# Designing a nanobody against a GyrI-like domain

The target is a GyrI-like small molecule binding domain-containing protein from Bacillota.

Target sequence: MYFRYHVNYDSPKTGQPVGLFVAVWHLVGKCLTEEETQEYWKNRKYFEEALPIPPFYSDGNTIGAVTWFKNNDKTSKLVNKLEFYFRMLKKYNVSVEVTETDSPGKIIYEDDYQVGVVASDIEK

Starting nanobody, numbered sequentially along the chain: QVQLVESGGGLVQAGGSLRLSCTASGYSFHLMTLAWYRQAPGKERELVAAIKLLVITDYADSVKGRFTISRDNTKNTVSLQMDSLKPEDTAVYYCNAERSRSLSSPPKQFWGQGTQVTVSS

Backbone model:
């Protein structure tokens, strides 16, 4: 079982709905106040330390991978730290959803928190 | 399956306060939308308050400013703080959980047994 927080517009790189972290990054420098931007960097630092960084980001994610959270005790505790991201999307009228699946795609990366996936050959 | 257990109902005088609590088990709490509904005798069940994604709340107009929904993901609880209670708030209050949509199945709803709230004049 995997889950993903996402918005209702797609990434041109992956062809999938944009994830929670990237969606709030899109607000930085456009909509966020100075105080909200400072809080953004504090939260970004926390998650950069709390989550492993998948290696496919080292070349800018040219394979178009999408990450999904595993549903376990580590991630259930981690999601309690997402309040800032949901609050910013709500404030700036960006719709956010959570989707679950047992079949997120072809798994090309895995750690204790997440999987990185690409589309199956049938669904490209 | 999701199991929901409500507590905190009772009898209170108008202008008083109550706090309802609901504990969820059987599925991941952080993936559920949680809500309180109420049903007075002879009336349809109505939404009172809902909370999604930690902070996205919705309230019935009749309770705005008086009721506050909150959730505690560490205790797997959702609560309804009810202040400035009126006799028309008298009803059975139900905890509701809606499991998020999946890629393969529609959302499902789960209900608690209900807890009675009675507000006397």
């Amino acid at each position: 079982m995997y889950f993903r927080y996402h918005v209702n517009y797609d990434s041109p790189k992956t062809g999938q709905p944009v994830g929670l972290f990237v969606a709030v990054w899109h607000l930085v420098g456009k909509c966020l106040t100075e105080e909200e931007t400072q809080e953004y960097w504090k939260n970004r630092k926390y998650f950069e330390e709390a989550l492993p960084i998948p290696p496919f980001y080292s070349d800018g994610n040219t394979i178009g991978a999408v990450t999904w959270f595993k549903n376990n005790d580590k991630t259930s505790k981690l999601v309690n730290k997402l309040e800032f991201y949901f609050r910013m999307l709500k404030k700036y009228n960006v719709s956010v959803e959570v989707t679950e699946t047992d079949s997120p795609g072809k798994i090309i990366y895995e750690d204790d928190y997440q999987v990185g996936v690409v589309a199956s050959d049938i669904e490209k | 399956q999701v199991q929901l257990v409500e507590s905190g109902g009772g009898l209170v005088q108008a202008g008083g306060s109550l706090r309802l609590s609901c504990t969820a088990s059987g599925y991941s709490f952080h993936l559920m939308t949680l809500a309180w509904y109420r049903q007075a005798p002879g009336k349809e069940r109505e939404l009172v308050a809902a909370i999604k994604l930690l902070v996205i709340t919705d309230y019935a107009d009749s309770v705005k400013g008086r009721f506050t929904i909150s959730r505690d993901n560490t205790k797997n609880t959702v609560s309804l703080q009810m202040d400035s209670l009126k006799p028309e708030d008298t009803a059975v209050y139900y905890c509701n959980a809606e499991r998020s949509r999946s890629l393969s199945s529609p959302p499902k709803q789960f209900w608690g047994q209900g807890t009675q709230v009675t507000v006397s004049s």

Every structure and outcome here comes from computational prediction, not from measured binding.

## 1. Candidate S102T

Problem: The binder's Ser102, in CDR3, rests against target Glu100. In what direction, if any, would S102T move predicted binding?

Solution: No direction; it stays about level. Threonine keeps the same contact, so its extra methyl seems to add little. Binder His30 loses touch with target Phe3.

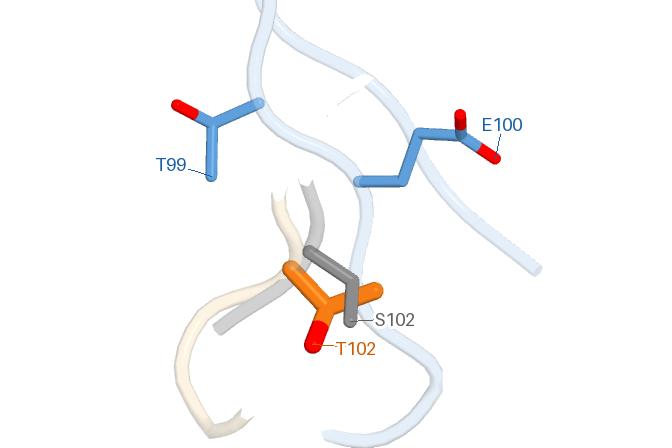
S102T beside target Thr99 and Glu100, with the old side chain gray, the new one orange and target residues blue. The close-ups each come from a single predicted structure, whose polar contacts are dashed; the text counts only contacts that most of the models share.

## 2. Candidate S28L

Problem: In CDR1, binder Ser28 hydrogen-bonds to target Asn71. Is predicted binding worse or better with S28L?

Solution: Neither; essentially unchanged. Leucine only grazes target Met1 and Asn71, and binder Tyr27 loses its hydrogen bond to target Glu100. These polar contacts appear dispensable.

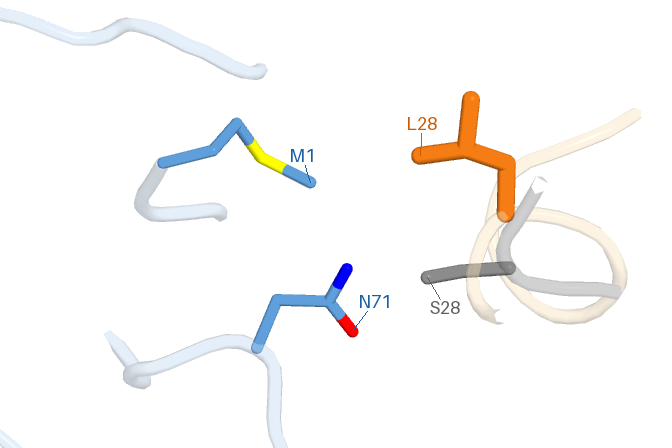
S28L with target Met1 and Asn71.

## 3. Candidate S100I

Problem: The binder's CDR3 residue Ser100 touches and hydrogen-bonds to target Glu100. Does S100I give better predicted affinity than the parent sequence has?

Solution: No, about equal affinity. Isoleucine trades the hydrogen bond for packing along the target's Val98–Glu100 strand. Binder Ser102 and Ser104 gain hydrogen bonds, while Arg99 loses its salt bridge to target Glu100 and His30 leaves target Phe3. The gains and losses may cancel.

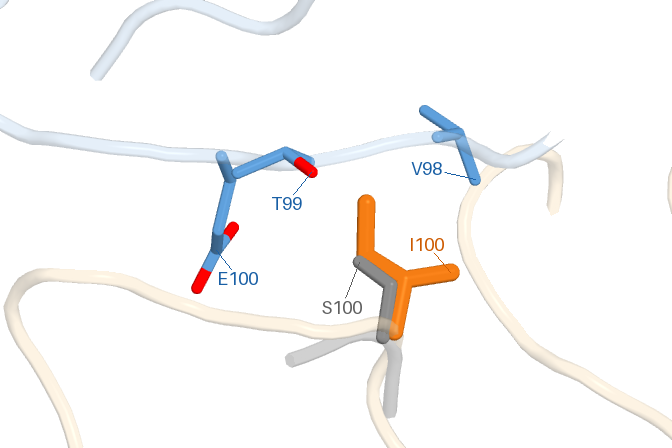
S100I with target Val98, Thr99 and Glu100.

## 4. Candidate S28G

Problem: Binder Ser28 still hydrogen-bonds to target Asn71. Which way, if at all, would S28G move predicted binding?

Solution: Downward. Glycine hardly reaches Asn71, binder Tyr27 loses its bond to target Glu100, and binder Ile56 leaves target Lys90. Leucine gave up the same hydrogen bonds without penalty, so glycine's flexibility may be the cause.

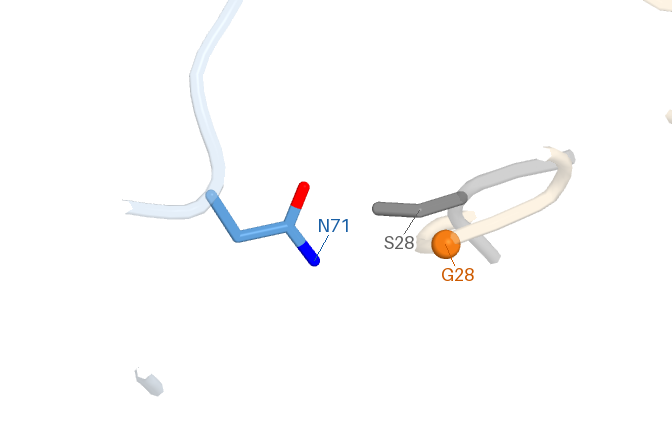
S28G with target Asn71.

## 5. Candidate S104D

Problem: Binder Ser104, in CDR3, has no lasting contact with the target. Is modelled binding worse or better with S104D?

Solution: Better, and this candidate becomes the parent sequence. Aspartate lies against target Thr101 and hydrogen-bonds to it and to the backbone of target Asp102. This anchoring apparently outweighs the repulsion expected from Asp102's nearby negative charge.

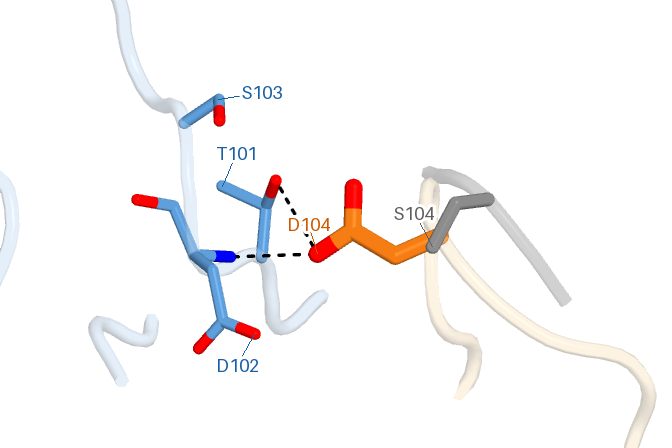
S104D with target Thr101, Asp102 and Ser103.

## 6. Candidate R101K

Problem: In CDR3, binder Arg101 makes a backbone-to-backbone hydrogen bond with target Glu100. Does R101K improve on the parent sequence's predicted affinity?

Solution: No, affinity is about equal. Lysine retains both the positive charge and the bond, which needs no particular side chain.

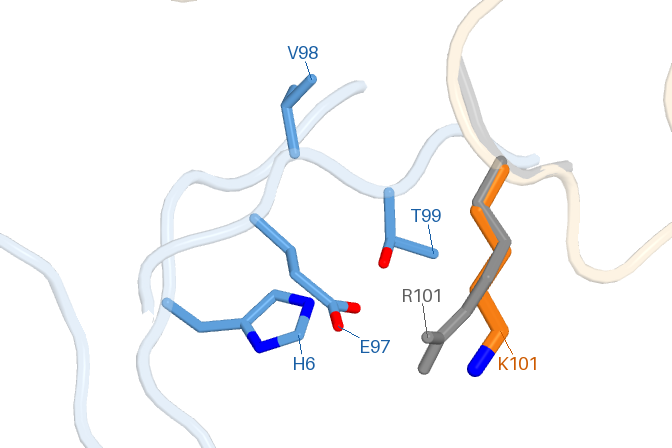
R101K with target His6, Glu97, Val98 and Thr99.

## 7. Candidate T57F

Problem: The binder's Thr57, in CDR2, hydrogen-bonds to Lys90 on a target helix. In what direction, if any, would T57F move computed binding?

Solution: Downward. Phenylalanine only brushes Lys90. It has no hydroxyl to accept the lysine's hydrogen bond, and its ring seems to find no compensating surface.

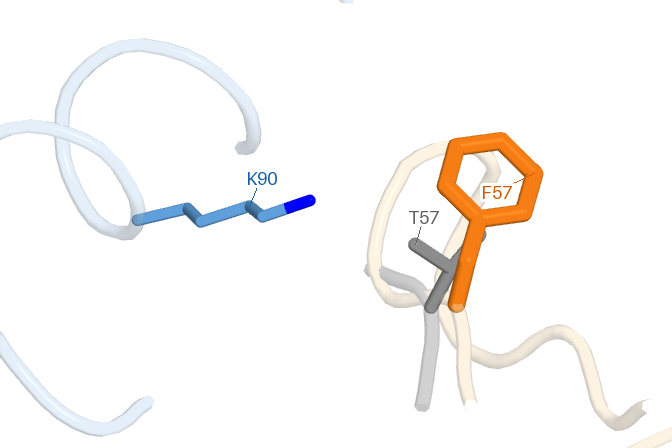
T57F with target Lys90.

## 8. Candidate L103I

Problem: Binder Leu103, in CDR3, sits against target Thr99 and Thr101 and pairs its backbone with target Glu100. Is predicted binding worse or better with L103I?

Solution: Worse. Isoleucine keeps these contacts and also touches target Trp68, so the contacts do not explain the decline. Branching nearer the backbone may fit less comfortably.

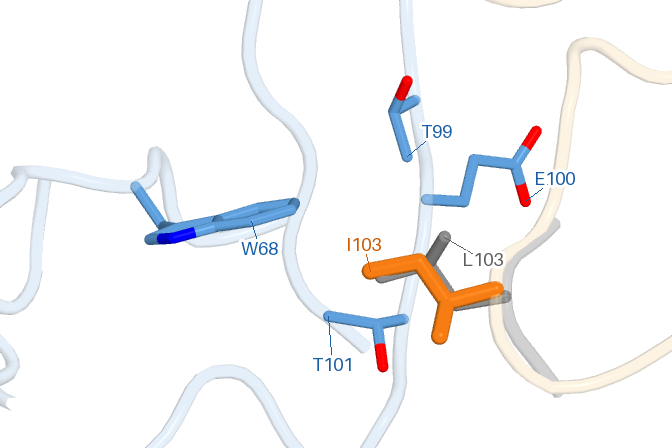
L103I with target Trp68, Thr99, Glu100 and Thr101.

## 9. Candidate Y27W

Problem: In the parent sequence, CDR1's Tyr27 only skims target Asn71. Does Y27W give the binder better predicted affinity?

Solution: No, roughly the same. Tryptophan finds no stable contact, suggesting that a larger ring offers little here. Binder Arg99 settles against target Glu100, while binder Ser100 leaves target Val98.

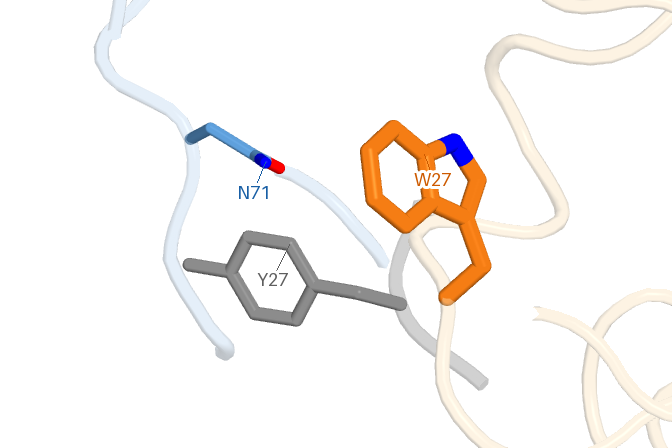
Y27W with target Asn71.

## 10. Candidate L53G

Problem: Binder Leu53, in CDR2, nestles among target Tyr5, Phe86, Val96 and Val98. Where, if anywhere, would L53G move predicted binding?

Solution: Sharply downward. The binder's position on the target can no longer be predicted with confidence. Glycine has no side chain to fill this hydrophobic patch, which probably removes a central anchor.

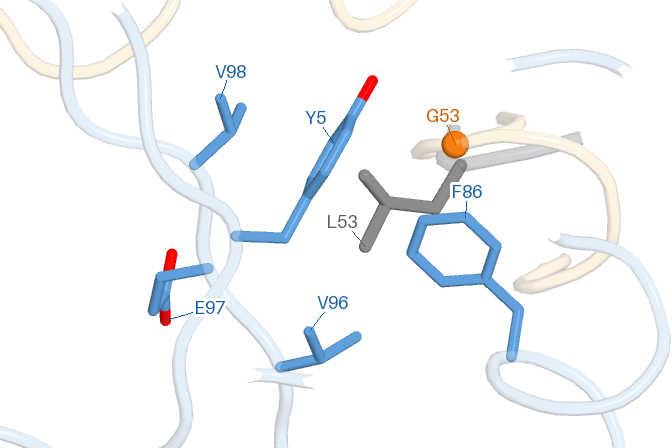
L53G with target Tyr5, Phe86, Val96, Glu97 and Val98.

## 11. Candidate L53D

Problem: Binder Leu53 covers the target's Tyr5, Phe86, Val96 and Val98. Is predicted binding worse or better with L53D?

Solution: Far worse. Aspartate touches only Phe86, which binder Leu54 no longer reaches, though binder Lys52 gains a hydrogen bond to the Val96 backbone. Placing a charge among nonpolar groups likely costs it water with little in return.

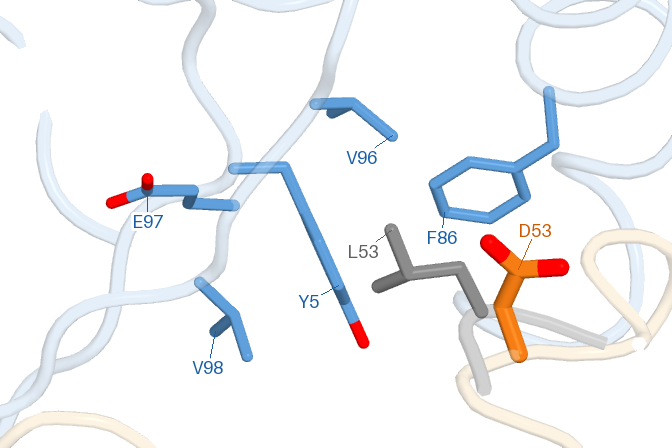
L53D with target Tyr5, Phe86, Val96, Glu97 and Val98.

## 12. Candidate S100N

Problem: Binder Ser100 now touches target Val98 and hydrogen-bonds to target Glu100. Does S100N raise predicted affinity above the parent sequence's?

Solution: No, affinity is poorer. Asparagine holds no consistent target contact. Since isoleucine was tolerated earlier, size alone is an unlikely cause; the polar amide may suit the surface near Val98 badly.

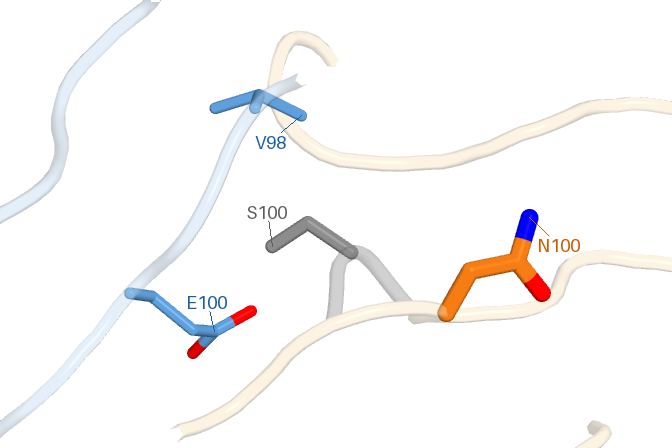
S100N with target Val98 and Glu100.

## 13. Candidate S100A

Problem: Binder Ser100 lies against target Val98, its hydroxyl bonded to target Glu100. In what direction, if any, would S100A move predicted binding?

Solution: Upward, so S100A joins S104D in the parent sequence. Alanine gives up the hydrogen bond but packs against both residues. Taken with isoleucine and asparagine, this suggests a preference for a small nonpolar side chain.

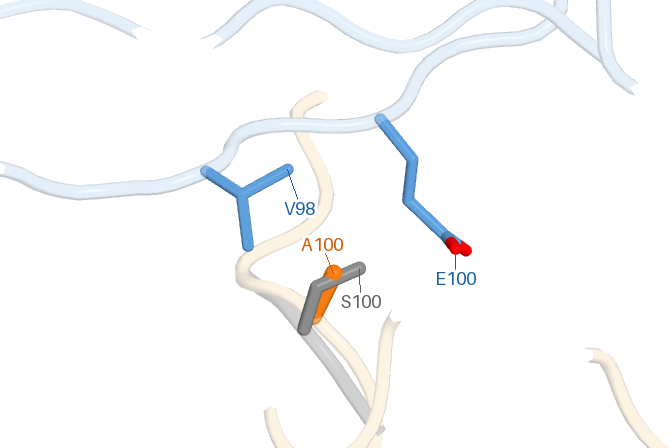
S100A with target Val98 and Glu100.

## 14. Candidate L53Y

Problem: Binder Leu53 occupies the patch formed by target Tyr5, Phe86, Val96 and Val98. Is computed binding worse or better with L53Y?

Solution: Much worse. Tyrosine keeps those partners, adds target Glu97 and hydrogen-bonds to the Val98 backbone, so lost contacts cannot account for it. The rigid ring may crowd a space that suits leucine.

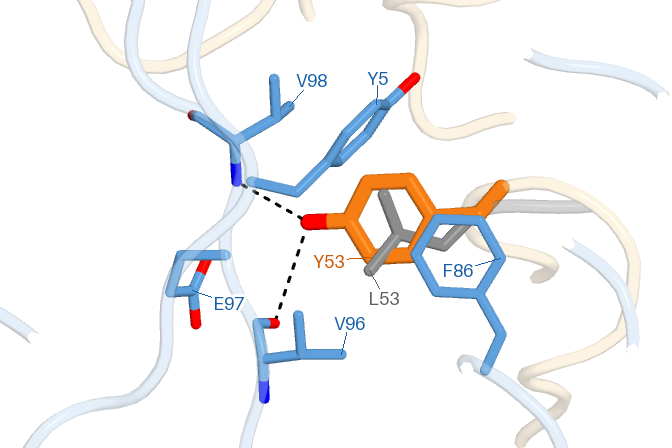
L53Y with target Tyr5, Phe86, Val96, Glu97 and Val98.

## 15. Candidate L54N

Problem: In CDR2, binder Leu54 lies along the target helix at Asn80, Glu83 and Phe86. Does L54N give better predicted affinity than the parent sequence has?

Solution: No, poorer affinity. Asparagine merely grazes target Val79, and binder Val55 loses contact with target Arg87. Although partly polar, this helix face seems to favor a hydrophobic partner.

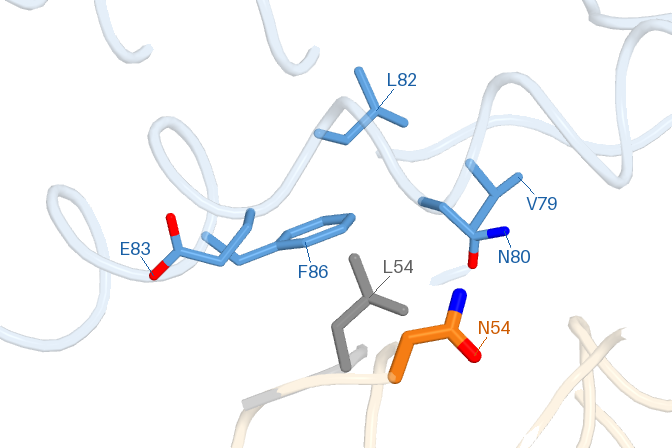
L54N with target Val79, Asn80, Leu82, Glu83 and Phe86.

## 16. Candidate L53V

Problem: Binder Leu53 spans target Tyr5, Phe86, Val96 and Val98. Which way, if at all, would L53V shift predicted binding?

Solution: Downward, though less steeply than with glycine, aspartate or tyrosine. Valine reaches only Phe86, while binder Lys52 hydrogen-bonds to the Val96 backbone. Valine is suitably nonpolar but probably too short.

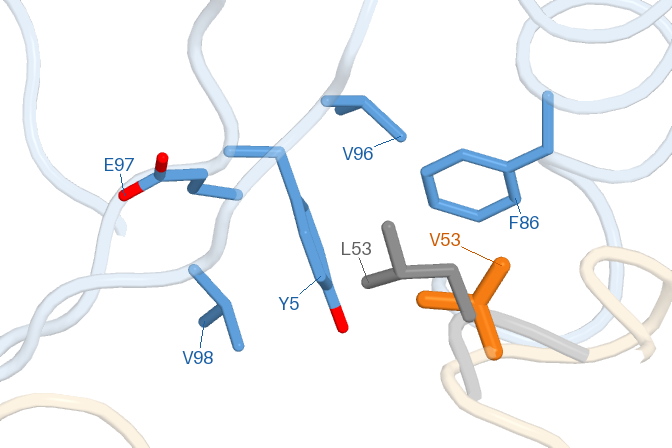
L53V with target Tyr5, Phe86, Val96, Glu97 and Val98.

## 17. Candidate S105R

Problem: The binder's Ser105, in CDR3, makes no persistent target contact. Is predicted binding worse or better with S105R?

Solution: Better, and the substitution enters the parent sequence. Arginine forms salt bridges with target Glu100 and Asp102, and binder Tyr27 settles against target Asn71. The long, positive side chain likely complements an acidic patch that serine could not reach.

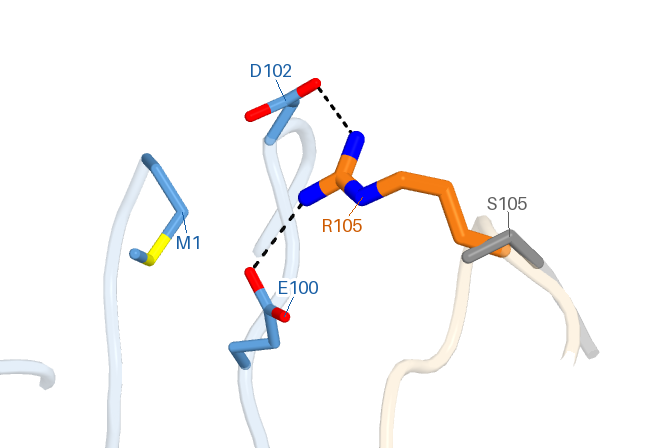
S105R with target Met1, Glu100 and Asp102.

## 18. Candidate R101K

Problem: Binder Arg101 now forms a salt bridge with target Glu97 and touches Thr99, besides its backbone bond to Glu100. Does R101K improve predicted affinity in this setting?

Solution: No, it is about equal. Lysine keeps only the backbone bond, and binder Tyr27 leaves target Asn71. Arginine's side-chain contacts therefore seem to contribute little. The parent sequence keeps Arg101.

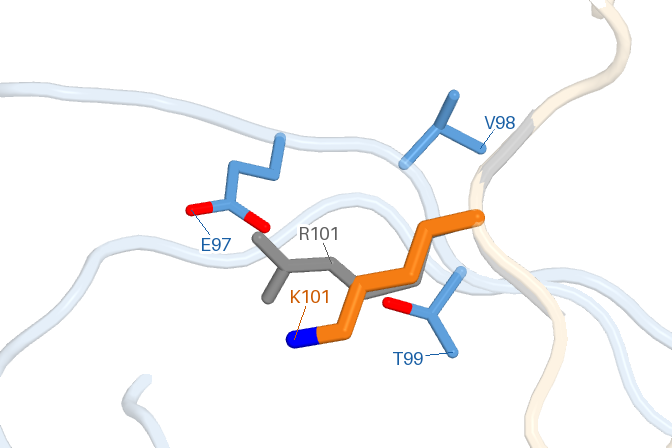
R101K with target Glu97, Val98 and Thr99.

## What the target wants

The best design carries S100A/S104D/S105R. Its interface is confidently modelled, and it is predicted to bind far better than the starting nanobody.

Final sequence: QVQLVESGGGLVQAGGSLRLSCTASGYSFHLMTLAWYRQAPGKERELVAAIKLLVITDYADSVKGRFTISRDNTKNTVSLQMDSLKPEDTAVYYCNAERARSLDRPPKQFWGQGTQVTVSS

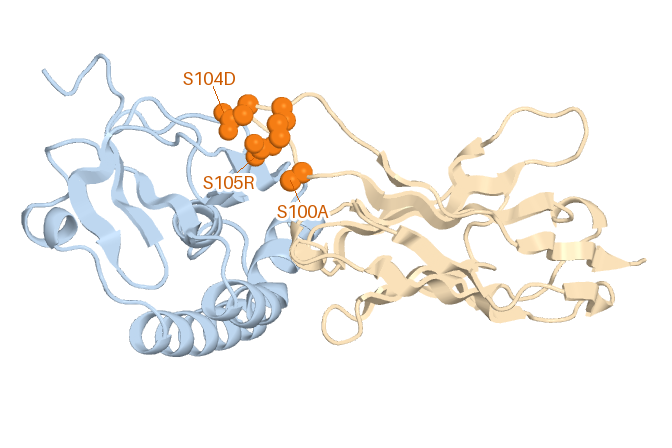
The final complex, with the target pale blue, the binder pale orange and the side chains that differ from the start as orange spheres.

In CDR2, the predictions favor a hydrophobic anchor. Binder Leu53 fits the target's Tyr5, Phe86, Val96 and Val98 better than any smaller, charged or aromatic replacement tried. Binder Leu54 supplies nonpolar packing along the helix, and Thr57 offers a hydroxyl to target Lys90.

In CDR3, they favor backbone pairing with target Glu100 through binder positions 101 and 103, with arginine or lysine at 101 and leucine at 103. Around that pairing, the binder does best with a small alanine at 100, aspartate at 104 to hydrogen-bond with target Thr101 and the Asp102 backbone, and arginine at 105 to meet the target's acidic Glu100 and Asp102.

Binder positions 27, 28 and 102 tolerate some change, but the extra bulk tried there brings no predicted gain. Beyond preserving Leu53, the predictions favor avoiding glycine at 28, asparagine at 54 or 100, phenylalanine at 57 and isoleucine at 103.